# Tuning an antibody against a basic patch on a bacterial enzyme

An arginine on a loop marked the binding site on the target, a bacterial enzyme of the catechol 2,3-dioxygenase-like lactoylglutathione lyase family. Several lysines, strand residues and one face of a helix shared the site.

Target sequence: MKLARVILFTGQIEAMSKFYGDVLGLKKIVTNETGWQEFAAGGARIALHSGPSSPGRKGPKIVFHAKDVAALRETLVARGASFGKVRQGEMFCLCDGKDPDGNPIQLSDR

Starting antibody Fv: VH: EVQLVQSGAEVKKPGSSVKVSCKASGYTFTDSIMHWVRQAPGQGLEWIGEIRVESDGTNYNQKFKDRATLTVDKSTSTAYMELSSLRSEDTAVYYCARESLGSTPKQVFDIWGQGTLVTVSS VL: DIQMTQSPSSVSASVGDRVTITCKASQGISKFLAWYQQKPGKSPKLLIYAFHYLQSGVPSRFSDSGSGTDFTLTISSLQPEDFATYFCQQDYRTPDTFGGGTKVEIK

All structures and binding effects here were computed rather than measured, so however plausible, they remain predictions. Numbering is sequential along each chain, not by an antibody scheme.

That arginine, target R87, initially formed salt bridges with heavy E50 and E99, with the like-charged heavy R52 nearby. Light CDR3 followed target K85 to Q88, while light F32 and F51 rested on the helix. Each trial mutated the incumbent, the best design so far.

## Trial 1: light F51Y/T94V

Light F51Y/T94V was predicted to bind far worse than the starting design, which stayed. Light F51 had covered target V77 and A78, while light T94 had hydrogen-bonded to the backbone of target Q88. Valine keeps threonine's shape but lacks its hydroxyl, a possible cost, though no reliable pose emerged to confirm it.

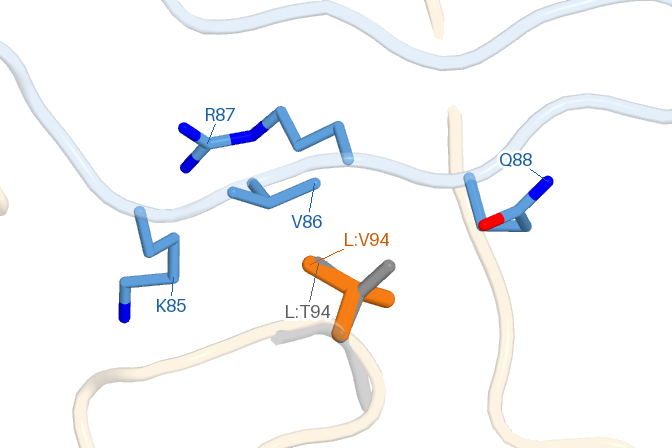
Light T94V beside target K85 to Q88, with the old side chain gray, the new one orange and target residues blue. Throughout, dashed lines are the polar contacts of just the one model drawn; some don't hold up in repeat predictions, and the text doesn't count them.

## Trial 2: heavy G102F, light S30R

With heavy G102F and light S30R, predicted binding was far weaker, and both were dropped. Heavy G102 had grazed target K98, and light S30 had hydrogen-bonded to target E74. Arginine can pair with glutamate, but both mutations added considerable bulk. The pose was uncertain, so crowding remained a guess.

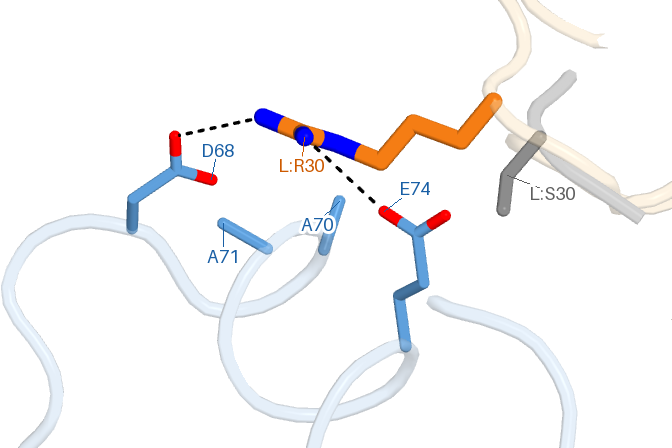
Light S30R near target A70, A71 and E74.

## Trial 3: heavy G102S, light F51A/D91S/T94K

Heavy G102S with light F51A/D91S/T94K was expected to hurt greatly, and was discarded. Light D91 had formed salt bridges with target R73 and K85, and light T94 had lain against target K85 and R87. Removing an acid and adding a lysine plausibly disfavored this basic surface, although the variant could not be placed dependably.

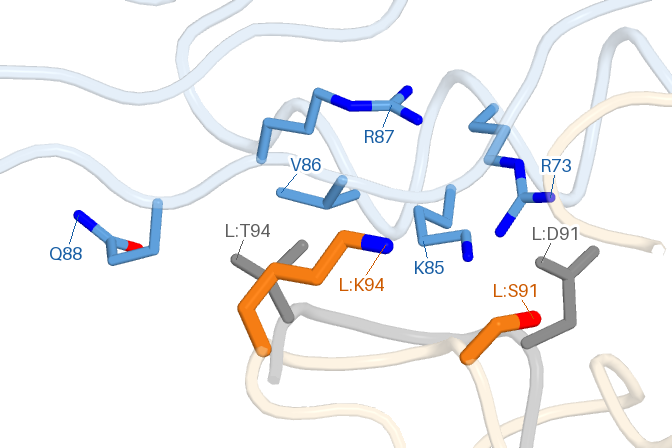
Light D91S/T94K overlaid on the incumbent's pose, with target R73, K85 and R87.

## Trial 4: heavy R52W/Q107L

Heavy R52W/Q107L was predicted to bind much more weakly, leaving the incumbent in place. Tryptophan could not reproduce heavy R52's salt bridge to target D96, nor leucine heavy Q107's hydrogen bonds to target S82 and G84. Without a trustworthy pose, neither loss could be singled out.

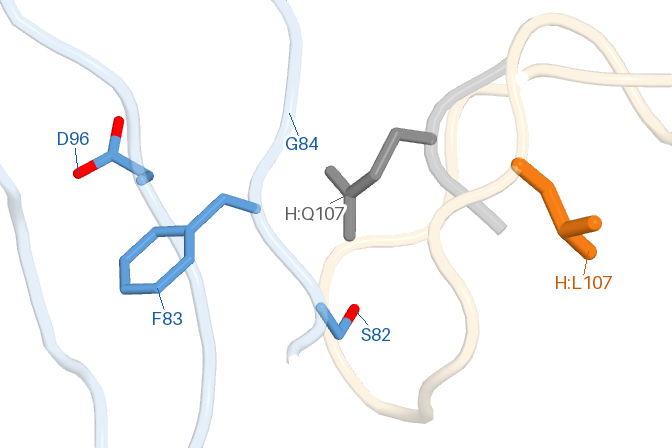
Heavy Q107L overlaid on the incumbent's pose, with target S82, F83 and G84.

## Trial 5: light F51Y/D96Y

The modelled interface deteriorated sharply with light F51Y/D96Y, and neither was kept. Light D96 had formed a salt bridge with target K85, which tyrosine cannot do. No convincing pose emerged, and light F51Y, shared with trial 1, might also have contributed.

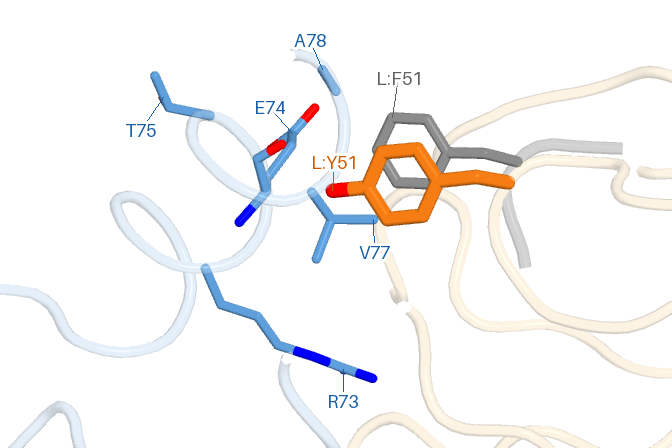
Light F51Y overlaid on the incumbent's pose, with target E74, V77 and A78.

## Trial 6: heavy R52Y/N59W/D110N, light F51A

Heavy R52Y/N59W/D110N with light F51A was predicted to bind better and became the incumbent. Heavy Y52 lay against target R87 and hydrogen-bonded to both it and target D96. Heavy W59 reached target R87, Q88 and L94, where asparagine had made no lasting contact. Aromatic faces suit arginine's flat, charged group, so these contacts and the relief of repulsion probably helped, though no mutation was isolated.

Heavy N110 and light A51 had no steady partners. The gain came despite losing light F51's helix contacts, heavy E99's bridge to target R87 and heavy L101's backbone bond to target K98.

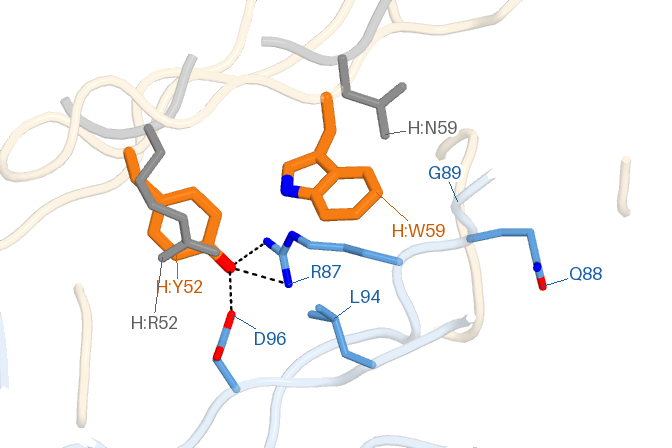
Heavy R52Y/N59W around target R87, Q88, L94 and D96.

## Trial 7: heavy S32D/G57E/L101F

Predicted binding was stronger with heavy S32D/G57E/L101F, and all were carried forward. Heavy L101 had only brushed target K98, whereas phenylalanine settled on target G84, and heavy G102 gained a backbone hydrogen bond to target S82. Glycine leaves its backbone accessible to a ring, which may have helped. Neither new acid made steady contact, though both might have complemented the site's positive charge.

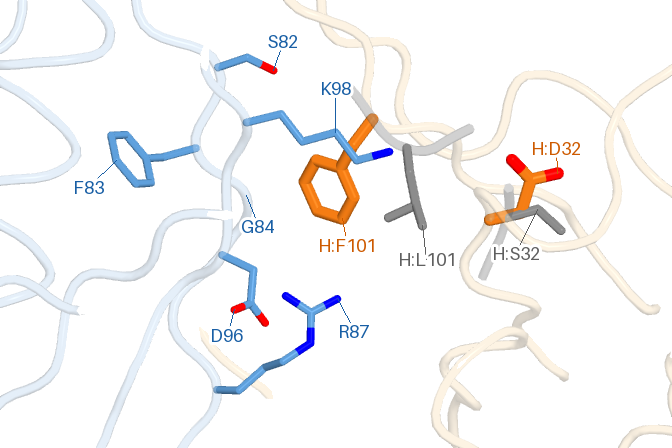
Heavy S32D/L101F with target S82, G84 and K98.

## Trial 8: light F32K/D91W

Light F32K/D91W was expected to hurt badly and was set aside. Light F32 had spanned target R73, E74 and V77, while light D91 had paired with that same arginine. The pose was unreliable, but adding positive charge near target R73 while removing its partner seemed unfavorable.

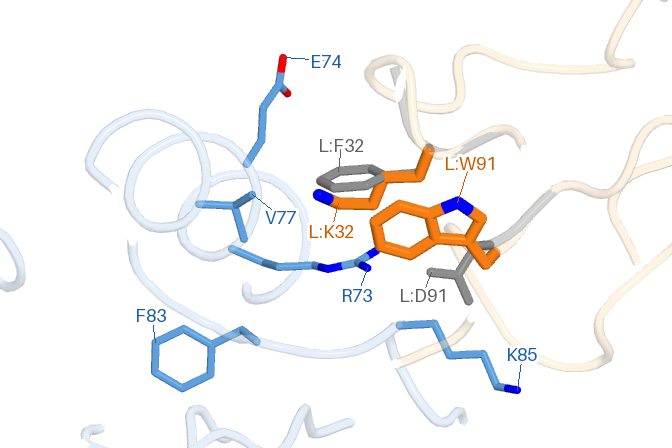
Light F32K/D91W overlaid on the incumbent's pose, with target R73, E74 and V77.

## Trial 9: heavy W59E/K106Q, light D91Q/T94H

Heavy W59E/K106Q with light D91Q/T94H was predicted to bind far worse, so the incumbent stood. Heavy W59 and light T94 had both contacted target R87, heavy K106 had touched target G84, and light D91 had paired with target R73. With so much changed and no credible pose, the cause stayed unresolved.

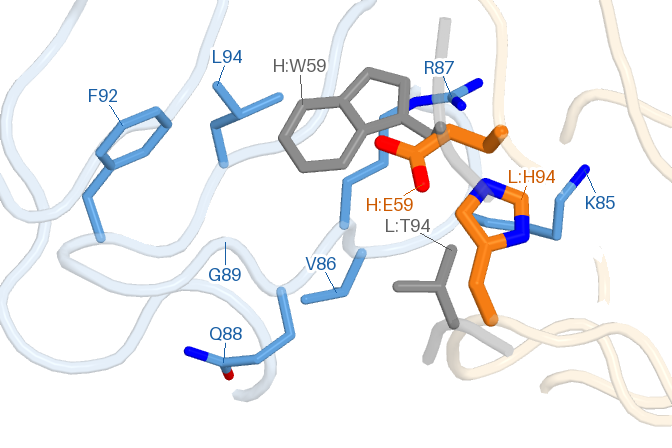
Light T94H and heavy W59E near target K85, R87 and L94.

## Trial 10: light F32Y/T94S

Light F32Y/T94S made predicted binding weaker and was not retained. Light Y32 gained a hydrogen bond to target E74 but lost contact with target V77. Light S94 kept its backbone bond to target V86 but lost the bond to target Q88. Elsewhere, heavy E57 paired with target K61, while heavy Y52 released target D96. The new polar contacts apparently did not repay the losses.

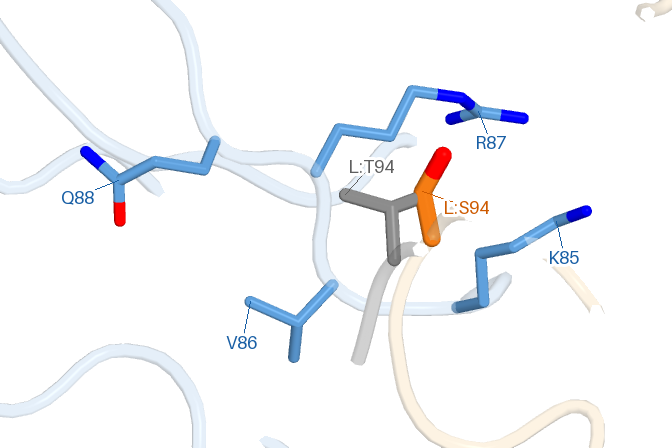
Light T94S alongside target K85 to Q88.

## Trial 11: heavy F109S, light R93K

The modelled interface improved with heavy F109S and light R93K, making this the incumbent. Light K93 still rested on target V86 but lacked arginine's hydrogen bond to target Q88. Heavy position 109 had no steady target contact before or after, so direct contacts did not explain the gain.

Heavy CDR3 may have settled differently. Its F101 backbone bonded to target K98, and its S103 touched target D99 and bonded to the backbone of target S82, while its G102 let go of that serine.

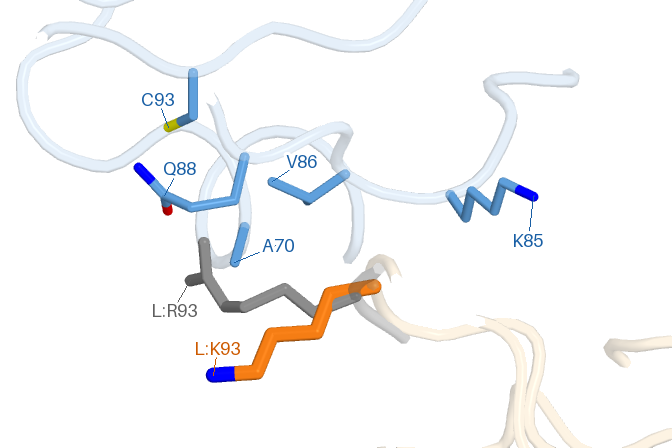
Light R93K near target V86 and Q88.

## Trial 12: heavy E50T/Y52E, light D96S

Heavy E50T/Y52E with light D96S was predicted to bind much more weakly and was rejected. Heavy E50 had bridged target K85 and R87, and light D96 had bridged the same lysine; their replacements engaged neither. Heavy E52 paired with target K58, abandoning target R87 and D96. Stripping partners from the basic loop probably outweighed new bonds to target R57 and K58.

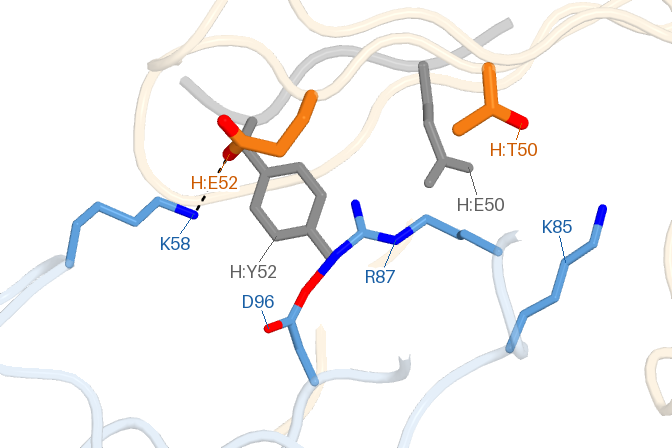
Heavy E50T/Y52E with target K58, K85, R87 and D96.

## Trial 13: heavy Y52K, light D91E/T94Q

Heavy Y52K with light D91E/T94Q was expected to hurt, and the incumbent remained. Heavy K52 paired with target D96 but brought positive charge near target K61 and R87. Light E91 and Q94 kept only the bonds made by their backbones. Glutamate lost the salt bridge to target R73 despite retaining the charge, suggesting that length mattered.

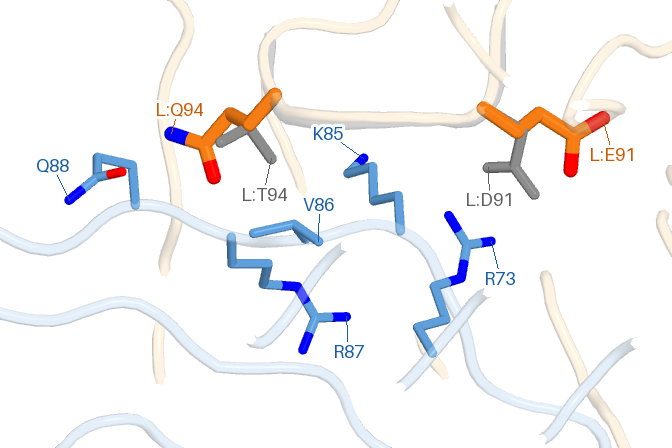
Light D91E/T94Q beside target R73 and K85 to Q88.

## Trial 14: heavy Y52D/W59N/F101W, light S30H

Predicted binding was far weaker with heavy Y52D/W59N/F101W and light S30H, and none was adopted. The mutations removed the rings around target R87 and enlarged side chains resting on target G97 and E74. Either could have mattered, but the pose was too uncertain to tell.

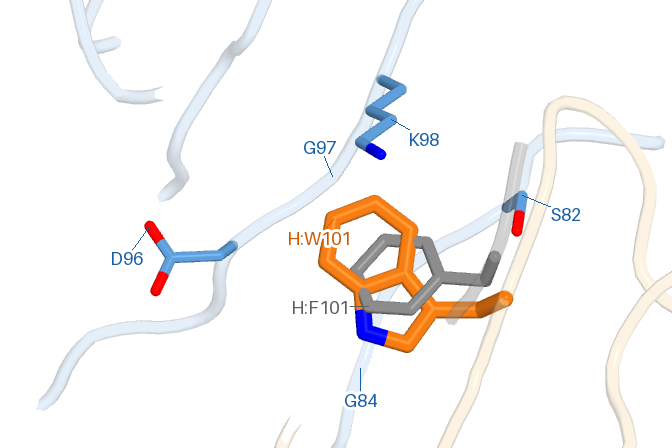
Heavy F101W near target G84, G97 and K98.

## Trial 15: heavy Y52F/W59N, light K93R

The modelled interface deteriorated greatly with heavy Y52F/W59N and light K93R, leaving the incumbent unchanged. Heavy F52 still lay against target R87 but, lacking a hydroxyl, lost the hydrogen bonds to target R87 and D96. Heavy N59 scarcely reached that arginine and lost target G89 and L94. Light R93 regained its bond to target Q88, so the heavy-chain losses seemed the likelier cause.

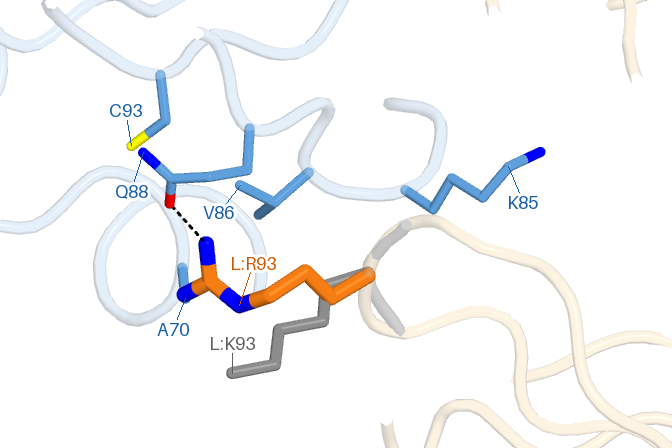
Light K93R beside target V86 and Q88.

## Trial 16: light K31I/K93E

Light K31I/K93E was predicted to bind worse and was not kept. Light I31, like the lysine before it, only skimmed target V77, and light E93 stayed against target V86. These similar contacts offered no clear explanation.

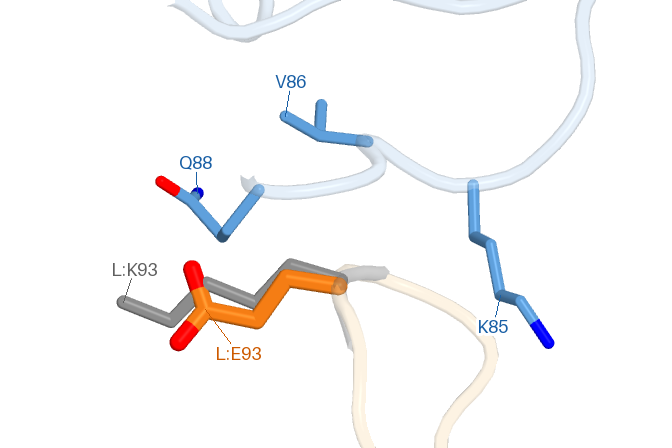
Light K93E with target K85, V86 and Q88.

## The resulting design

The best design came from trial 11 and was predicted to bind far more tightly than the start, with a confidently modelled interface. It carried heavy S32D/R52Y/G57E/N59W/L101F/F109S/D110N and light F51A/R93K.

Final sequence: VH: EVQLVQSGAEVKKPGSSVKVSCKASGYTFTDDIMHWVRQAPGQGLEWIGEIYVESDETWYNQKFKDRATLTVDKSTSTAYMELSSLRSEDTAVYYCARESFGSTPKQVSNIWGQGTLVTVSS VL: DIQMTQSPSSVSASVGDRVTITCKASQGISKFLAWYQQKPGKSPKLLIYAAHYLQSGVPSRFSDSGSGTDFTLTISSLQPEDFATYFCQQDYKTPDTFGGGTKVEIK

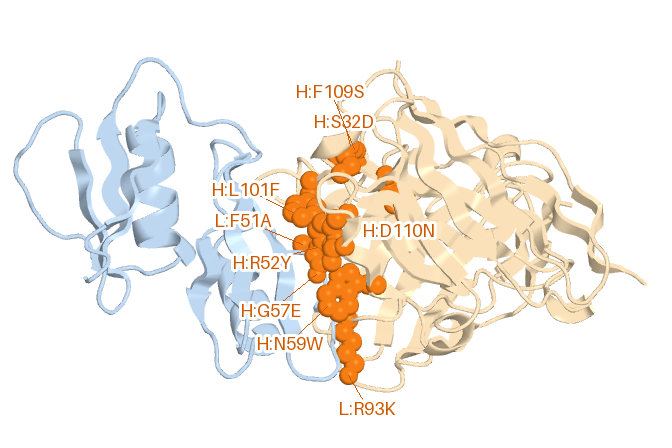
The final complex, with the target pale blue, the binder pale orange and side chains changed from the start as orange spheres.

## What this target wanted

The predictions favored surrounding target R87 with an acid at heavy 50, a hydrogen-bonding tyrosine at heavy 52 and a broad tryptophan ring at heavy 59. They favored aspartates at light 91 and 96 for target R73 and K85, threonine at light 94 along the loop, and phenylalanine at light 32 on the helix. Heavy F101 and S103 added backbone bonds to target K98 and S82.

They disfavored removing those acids, placing either charge at heavy 52, shrinking heavy 59 or enlarging light 30. Even conservative replacements of light T94 appeared only in designs with weaker predicted binding. Because mutations always came in groups, each preference remained an inference.